# Side-chain swaps in a minibinder against an HxlR-family regulator

The target was an HxlR-family transcriptional regulator from Terriglobus roseus.

Target sequence: MPVDRKRFSSCPIERTLAVLSGRWKAVVVLNLFSGSKRYSDLLRHATGVTERVLTQVLRELEEDGVVQKTDGFWRLTELGFNLIAAMNGLLAWGVQHANALPER

Starting minibinder: SLTPEEEREMIEEAAQEARDLPPNIIIVISTGPEKTVRKVLQVARLLGKEKFKESPKAWEVWKEEMKKLVREKGKGVAPERKKYVEMALKEFSQ

Predicted starting complex, target first:
């Protein structure tokens, strides 16, 4: 892991939310879980994201050690897979309560 | 509701996505603690089921492709990790 210049809150939930803050962080992490991807593939799969936003999101996730780029492909790190595992309950909650939280 | 053409496209997408995911599954099976493996497999199934919920045919294609490729790519895992290949096959049989 490269040295992380970012400092996180000592509060665990604030630390987690700092990694996943914003609309596109979780979306990108989930897209990379479904398969390692080139930047252009990510841009296509993350419907509605702009290049500016995607580039920024990838930089931030990389800085936090969640993703890495190898041979032109973005992929999850070990920390990234641990984050996927941690998201299991939140994803299940979102699916379970879709009727109360309808799509826009 | 899906037109016949939209369903055909969803079935093709299910097969493609099920081919793309197993390399990540194998990484986790090969290296992760049991709790991480279990939760990652649950996430994989949840996402597949949610994405292909409108077509039972696409959902079955996704599950069968996942099991096929996990079985194929799982042949190379260490003997002590083979139980996690079986865990994945069980998860994707539901």
């Amino acid at each position: 892991m490269p040295v992380d210049r970012k400092r996180f809150s000592s509060c665990p939930i604030e630390r987690t939310l700092a990694v996943l803050s914003g609309r596109w962080k979780a979306v990108v992490v989930l897209n990379l879980f479904s398969g390692s991807k080139r930047y252009s593939d990510l841009l296509r799969h993350a419907t509605g994201v702009t290049e500016r936003v995607l580039t920024q999101v990838l930089r931030e996730l990389e800085e936090d050690g969640v993703v890495q780029k190898t041979d032109g492909f973005w992929r999850l790190t070990e920390l990234g897979f641990n984050l996927i595992a941690a998201m299991n309950g939140l994803l299940a909650w979102g699916v379970q309560h879709a009727n109360a939280l309808p799509e826009r | 509701s899906l037109t016949p053409e939209e369903e055909r496209e969803m079935i093709e997408e299910a097969a493609q996505e099920a081919r793309d995911l197993p390399p990540n599954i194998i990484i986790v099976i090969s290296t992760g603690p049991e709790k991480t493996v279990r939760k990652v497999l649950q996430v994989a199934r949840l996402l597949g089921k949610e994405k292909f919920k409108e077509s039972p045919k696409a959902w079955e294609v996704w599950k069968e492709e996942m099991k096929k490729l996990v079985r194929e790519k799982g042949k190379g895992v260490a003997p002590e990790r083979k139980k996690y290949v079986e865990m994945a096959l069980k998860e994707f049989s539901q």

All structures and binding outcomes described here were predicted by computation, and none was measured.

(1) The first mutant of the binder was Leu21Ile + Lys39Glu. Leu21, in helix 1, had rested against target Phe33 and Ser34, and Lys39, in helix 2, against target Ala85. The mutant ranked level with the starting design and was not kept. Ile21 touched Ser34 but no longer reached Phe33, while Glu39 stayed on Ala85. The swaps could each have been neutral, or their effects could have cancelled.

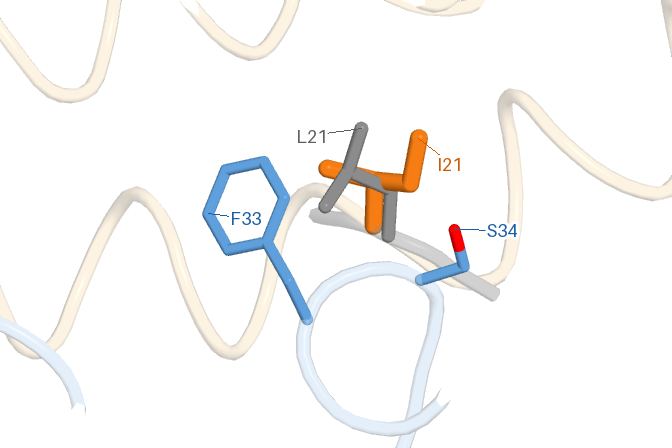
The Leu21Ile swap, with the old side chain in gray, the new one in orange, and target Phe33 and Ser34 in blue. Dashes in these pictures mark polar contacts in a single prediction; only those that persist from model to model count as bonds in the text.

(2) Leu21Ile was then made alone, again replacing the leucine on target Phe33 and Ser34. It ranked far worse than the starting design, and the binder could not be placed reliably on the target. Isoleucine branches next to the backbone and may have fitted poorly against the Phe33 ring. Comparison with mutant 1 suggested that Lys39Glu had offset this cost, although the contacts did not show how.

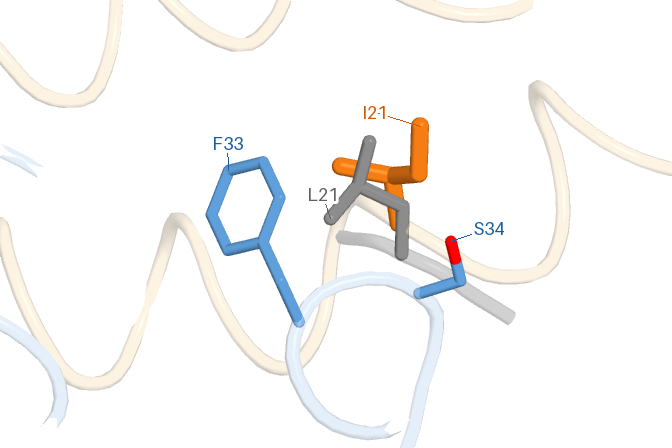
The single Leu21Ile swap beside target Phe33 and Ser34.

(3) Lys73Gln changed a helix 3 residue that had no persistent contact with the target. This mutant outperformed the starting design in silico and became the best design so far. Gln73 also stayed clear of the target, so contacts did not explain the gain. Removing a positive charge may have acted indirectly through the binder's own fold.

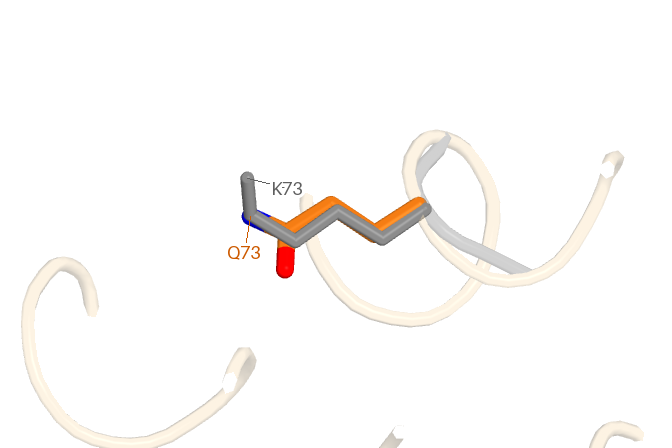
The Lys73Gln swap, with no target residue near enough to be drawn.

(4) With Gln73 carried forward, Leu47Arg replaced a helix 2 leucine that lay against target Phe33 and Leu91. The result was a large predicted loss relative to the best design so far. No dependable model of the complex emerged, probably because the charged arginine was unsuited to a site between two nonpolar side chains.

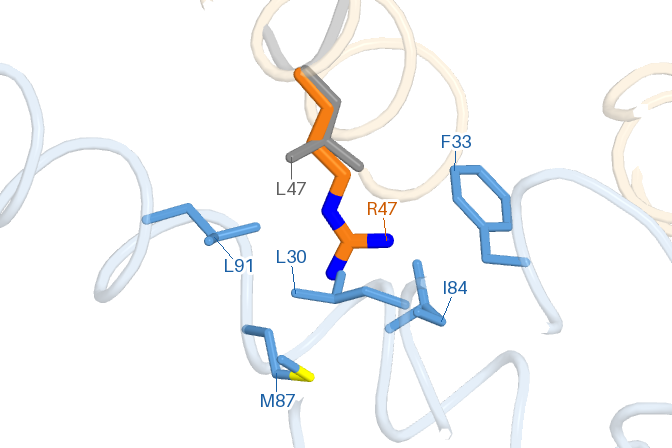
Leu47Arg overlaid on the earlier design's pose, with target Leu30, Phe33, Ile84, Met87 and Leu91.

(5) Asp20Val altered a helix 1 residue that only grazed target Ser34 and Gly35. The mutant was a far poorer predicted binder than the best design so far, and its position on the target was uncertain. Such light contacts hardly accounted for the loss. Valine, which is nonpolar and a modest helix former, may have disturbed the backbone next to binder Leu21.

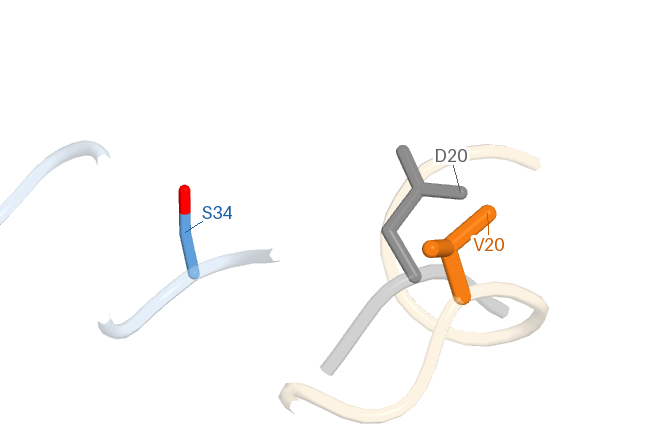
Asp20Val overlaid on the earlier design's pose, next to target Ser34.

(6) Val40Met lengthened a helix 2 side chain seated against target Phe33 and Ala85. It underperformed the best design so far in silico by a wide margin. Met40 still touched Phe33 but lost Ala85, and binder Ile25 lost its own contact with Phe33. The longer side chain probably did not fit the space that valine had filled, and shifted the surrounding packing.

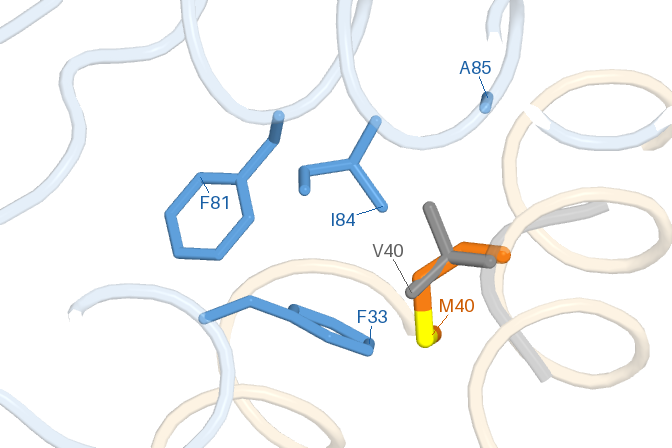
The Val40Met swap among target Phe33, Phe81, Ile84 and Ala85.

(7) Thr36Asn changed a helix 2 residue that, in the best design so far, made only glancing contact with target Phe81, Asn82 and Ala85. The ranking was essentially unchanged, and Thr36 was retained. Asn36 hydrogen-bonded to Asn82 and leaned on Ala85, while binder Val40 gained a contact with target Ile84. The site appeared to accept either small polar residue, and the added contacts brought no predicted advantage.

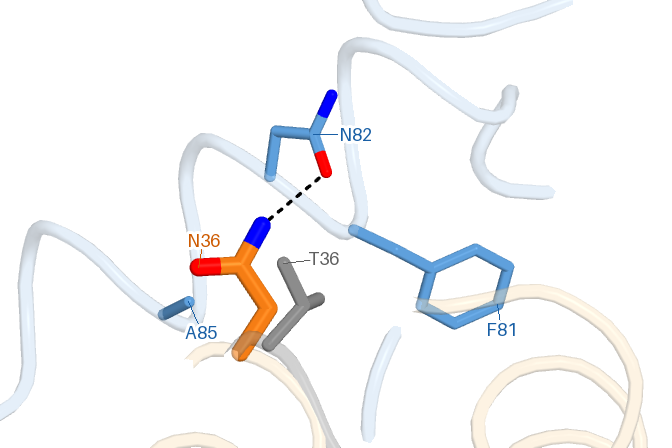
The Thr36Asn swap with target Phe81, Asn82 and Ala85.

(8) Glu50Lys reversed the charge of a helix 2 residue that touched target Val95. Relative to the best design so far, the swap was predicted to destabilize the complex severely, and no bound arrangement could be assigned with confidence. A contact with valine did not explain a preference for glutamate. The added positive charge may instead have upset electrostatic interactions within the binder or with the target.

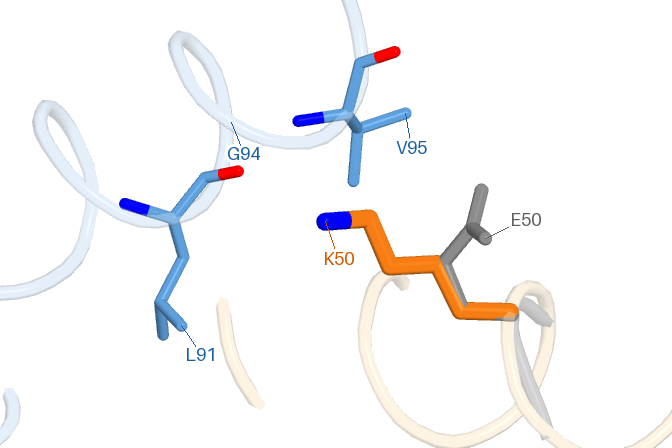
Glu50Lys superimposed on the earlier design's pose, near target Leu91, Gly94 and Val95.

(9) Val28Pro replaced a helix 1 valine that sat against the ring of target Phe81. The mutant ranked far worse than the best design so far and gave no trustworthy binding geometry. Proline lacks the backbone amide hydrogen that a helix uses for hydrogen bonding, so it probably distorted the segment facing Phe81.

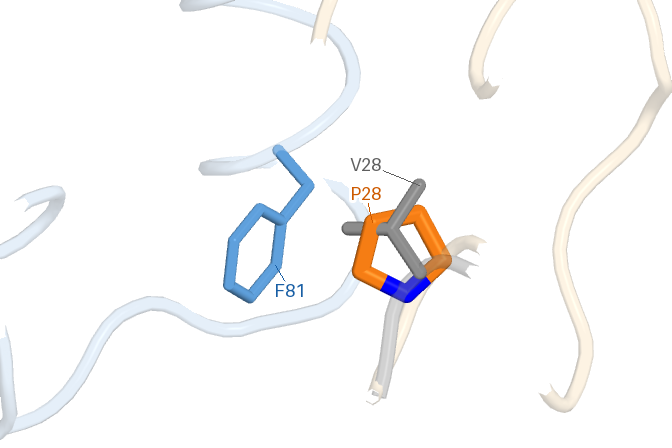
The Val28Pro swap beside target Phe81.

(10) Leu21Tyr + Val43Phe introduced two aromatic rings. Leu21 had contacted target Phe33 and Ser34 and shared a backbone-to-backbone hydrogen bond with Ser34. Val43, in helix 2, had nestled among target Phe33, Ile84, Asn88 and Leu91. The pair produced a large predicted loss against the best design so far and left the binding mode unresolved. Crowding around Phe33 was a plausible cause, but neither swap was tested alone.

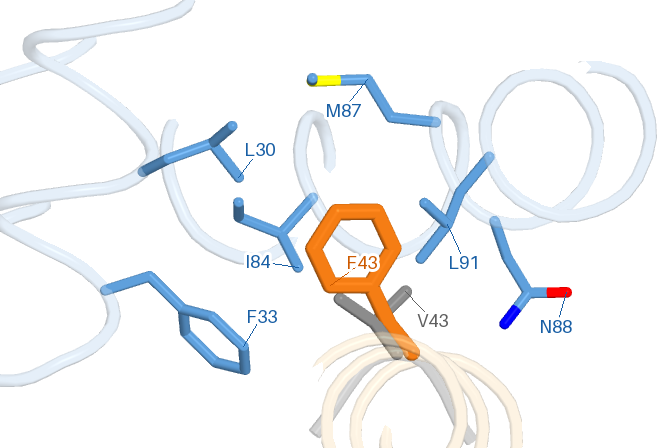
The Val43Phe swap among target Leu30, Phe33, Ile84, Met87, Asn88 and Leu91.

(11) Asn24Asp + Leu46Asn changed both helix 1 and helix 2. Asn24 had hydrogen-bonded to the backbone of target Leu32 and Phe33 and touched Phe81, while Leu46 had covered target Leu91, Ala92 and Val95. This mutant was a much poorer predicted binder than the best design so far, with no reliable placement. Aspartate cannot donate hydrogen bonds as the asparagine amide does, and asparagine is a poor match for a nonpolar patch. Either swap, or both, could have been responsible.

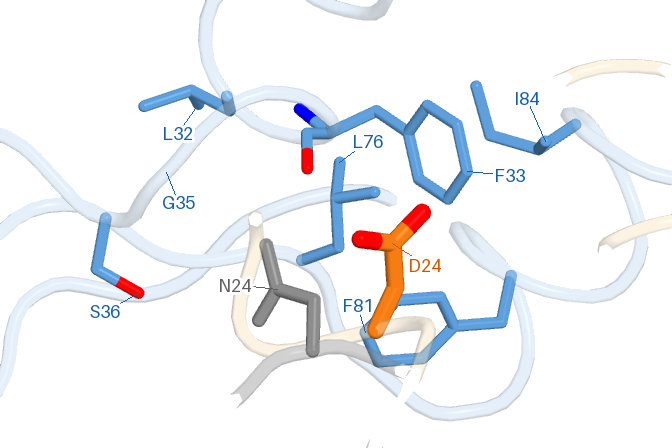
Asn24Asp overlaid on the earlier design's pose, with target Leu32, Phe33, Gly35, Ser36, Leu76, Phe81 and Ile84.

(12) Leu21His placed an imidazole where leucine had met target Phe33 and Ser34. It ranked far worse than the best design so far, and the modelled complex was too uncertain to assign contacts. Together with the isoleucine and tyrosine mutants, this suggested that the site favored the particular shape of leucine as well as its nonpolar character.

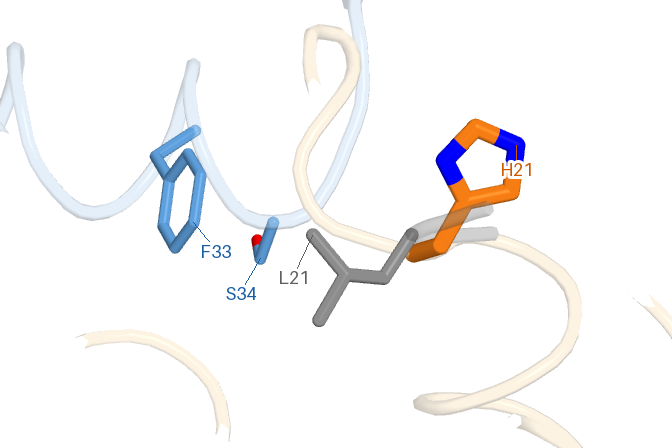
Leu21His superimposed on the earlier design's pose, beside target Phe33 and Ser34.

(13) Pro4Glu changed a residue near the start of helix 1 that made no lasting contact with the target. The mutant was on a par with the best design so far and was not carried forward. Glu4 did not engage the target either, and binder Leu47 lost its contact with target Leu91 at no evident cost. Position 4 was probably too remote to matter much.

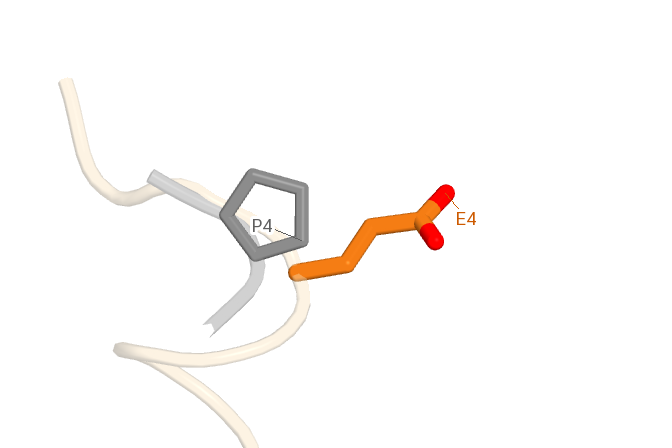
The Pro4Glu swap, with no target residue close enough to appear.

(14) Leu46Lys put a charged side chain in place of the leucine spanning target Leu91, Ala92 and Val95. In silico, it greatly underperformed the best design so far, and no well-defined complex was obtained. As with the asparagine in mutant 11, a polar group faced a hydrophobic patch, where it would probably shed water without gaining a partner.

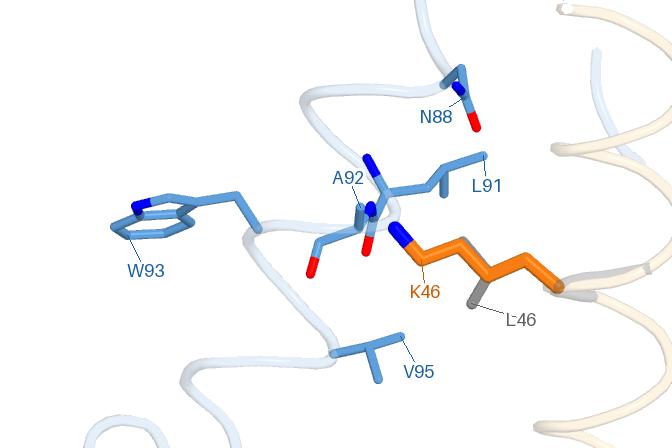
Leu46Lys overlaid on the earlier design's pose, with target Asn88, Leu91, Ala92, Trp93 and Val95.

(15) Asn24Ala trimmed the side chain that bonded to the backbone of target Leu32 and Phe33 and lay against Phe81. The swap was predicted to destabilize the complex strongly compared with the best design so far, and the binder's orientation became uncertain. Alanine adds neither bulk nor charge, so the likely cause was loss of the amide and its hydrogen bonds, which was also consistent with mutant 11.

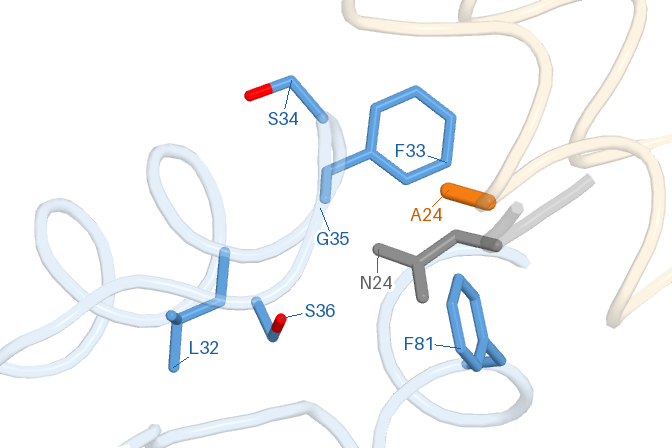
The Asn24Ala swap with target Leu32, Phe33, Ser34, Gly35, Ser36 and Phe81.

(16) Pro22Ile replaced a helix 1 proline that had no consistent contact with the target. The mutant ranked better than the best design so far and took its place. Ile22 made no regular contact either, so the effect was presumably indirect. Removing a proline between binder Leu21 and Asn24 may have eased the backbone that presented both residues to the target.

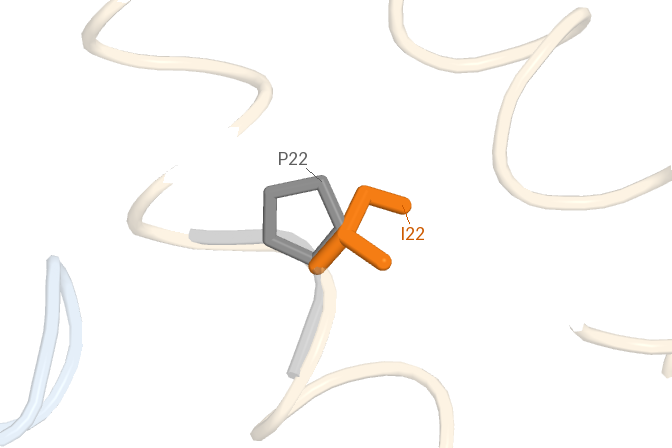
The Pro22Ile swap, with no target residue within drawing range.

(17) Gly32Met + Lys39Asp was made on the design carrying Ile22 and Gln73. Gly32, in the loop between helices 1 and 2, had not engaged the target, and Lys39 had rested on target Ala85. The mutant was a better predicted binder than the best design so far, and both swaps were kept. Met32 reached target Glu78 and Phe81, while Asp39 touched Ala85 and Asn88 and hydrogen-bonded to the latter. Either the added packing or the new bond could have helped. Mutants 1 and 2 had also hinted that an acidic residue suited position 39, but the two swaps here were not separated.

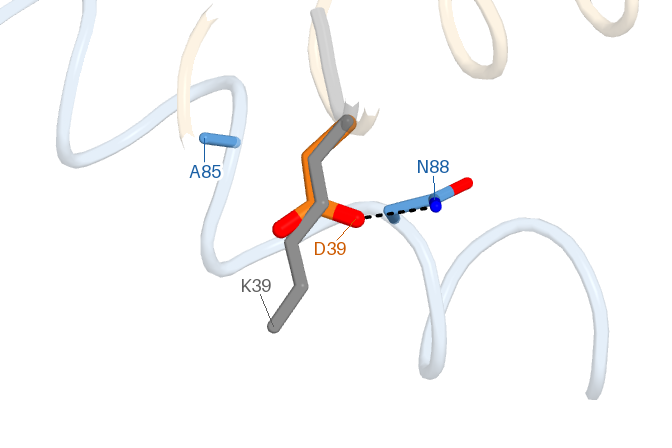
The Lys39Asp swap beside target Ala85 and Asn88.

The best design overall was mutant 17, which carried Pro22Ile + Gly32Met + Lys39Asp + Lys73Gln. It ranked far better than the starting design, and its interface was predicted with confidence.

Final sequence: SLTPEEEREMIEEAAQEARDLIPNIIIVISTMPEKTVRDVLQVARLLGKEKFKESPKAWEVWKEEMKKLVREQGKGVAPERKKYVEMALKEFSQ

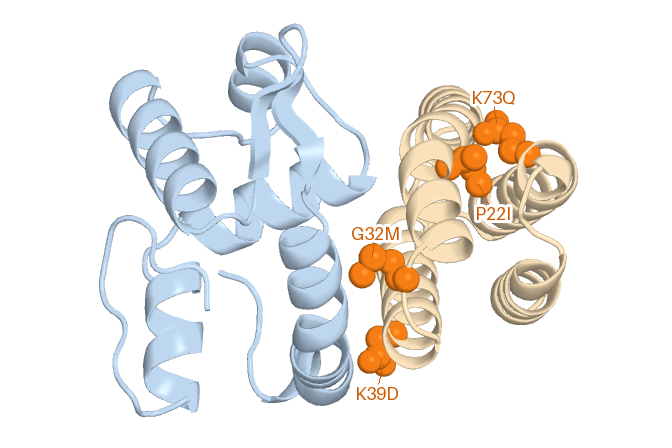
The final complex, with the target in pale blue, the binder in pale orange and the side chains that differ from the start as orange spheres.

Overall, the predictions favored a binder that covered target Phe33, Phe81 and the helical surface running to Val95 with closely fitting aliphatic side chains. Binder Leu21, Val40, Val43, Ala44 and Leu47 surrounded Phe33. Binder Ile27, Val28 and Met32 lay against Phe81, and Leu46 covered target Leu91, Ala92 and Val95. Shape appeared to matter as much as hydrophobicity, since even isoleucine at position 21 or methionine at position 40, each on its own, caused a large predicted loss.

The favored polar contacts were an asparagine at position 24 bonding to the target backbone, a small polar residue at 36 facing target Asn82, and Asp39 and Gln42 bonding to target Asn88. Binder Ile27, Gln42 and Ala44 were never varied, so their roles rested on modelled contacts alone. Without touching the target, isoleucine at 22 and glutamine at 73 were also preferred. The predictions argued against positive charge at 46, 47 or 50, valine at 20, histidine at 21, proline at 28, aromatic rings at 21 and 43 together, and removal of the Asn24 amide.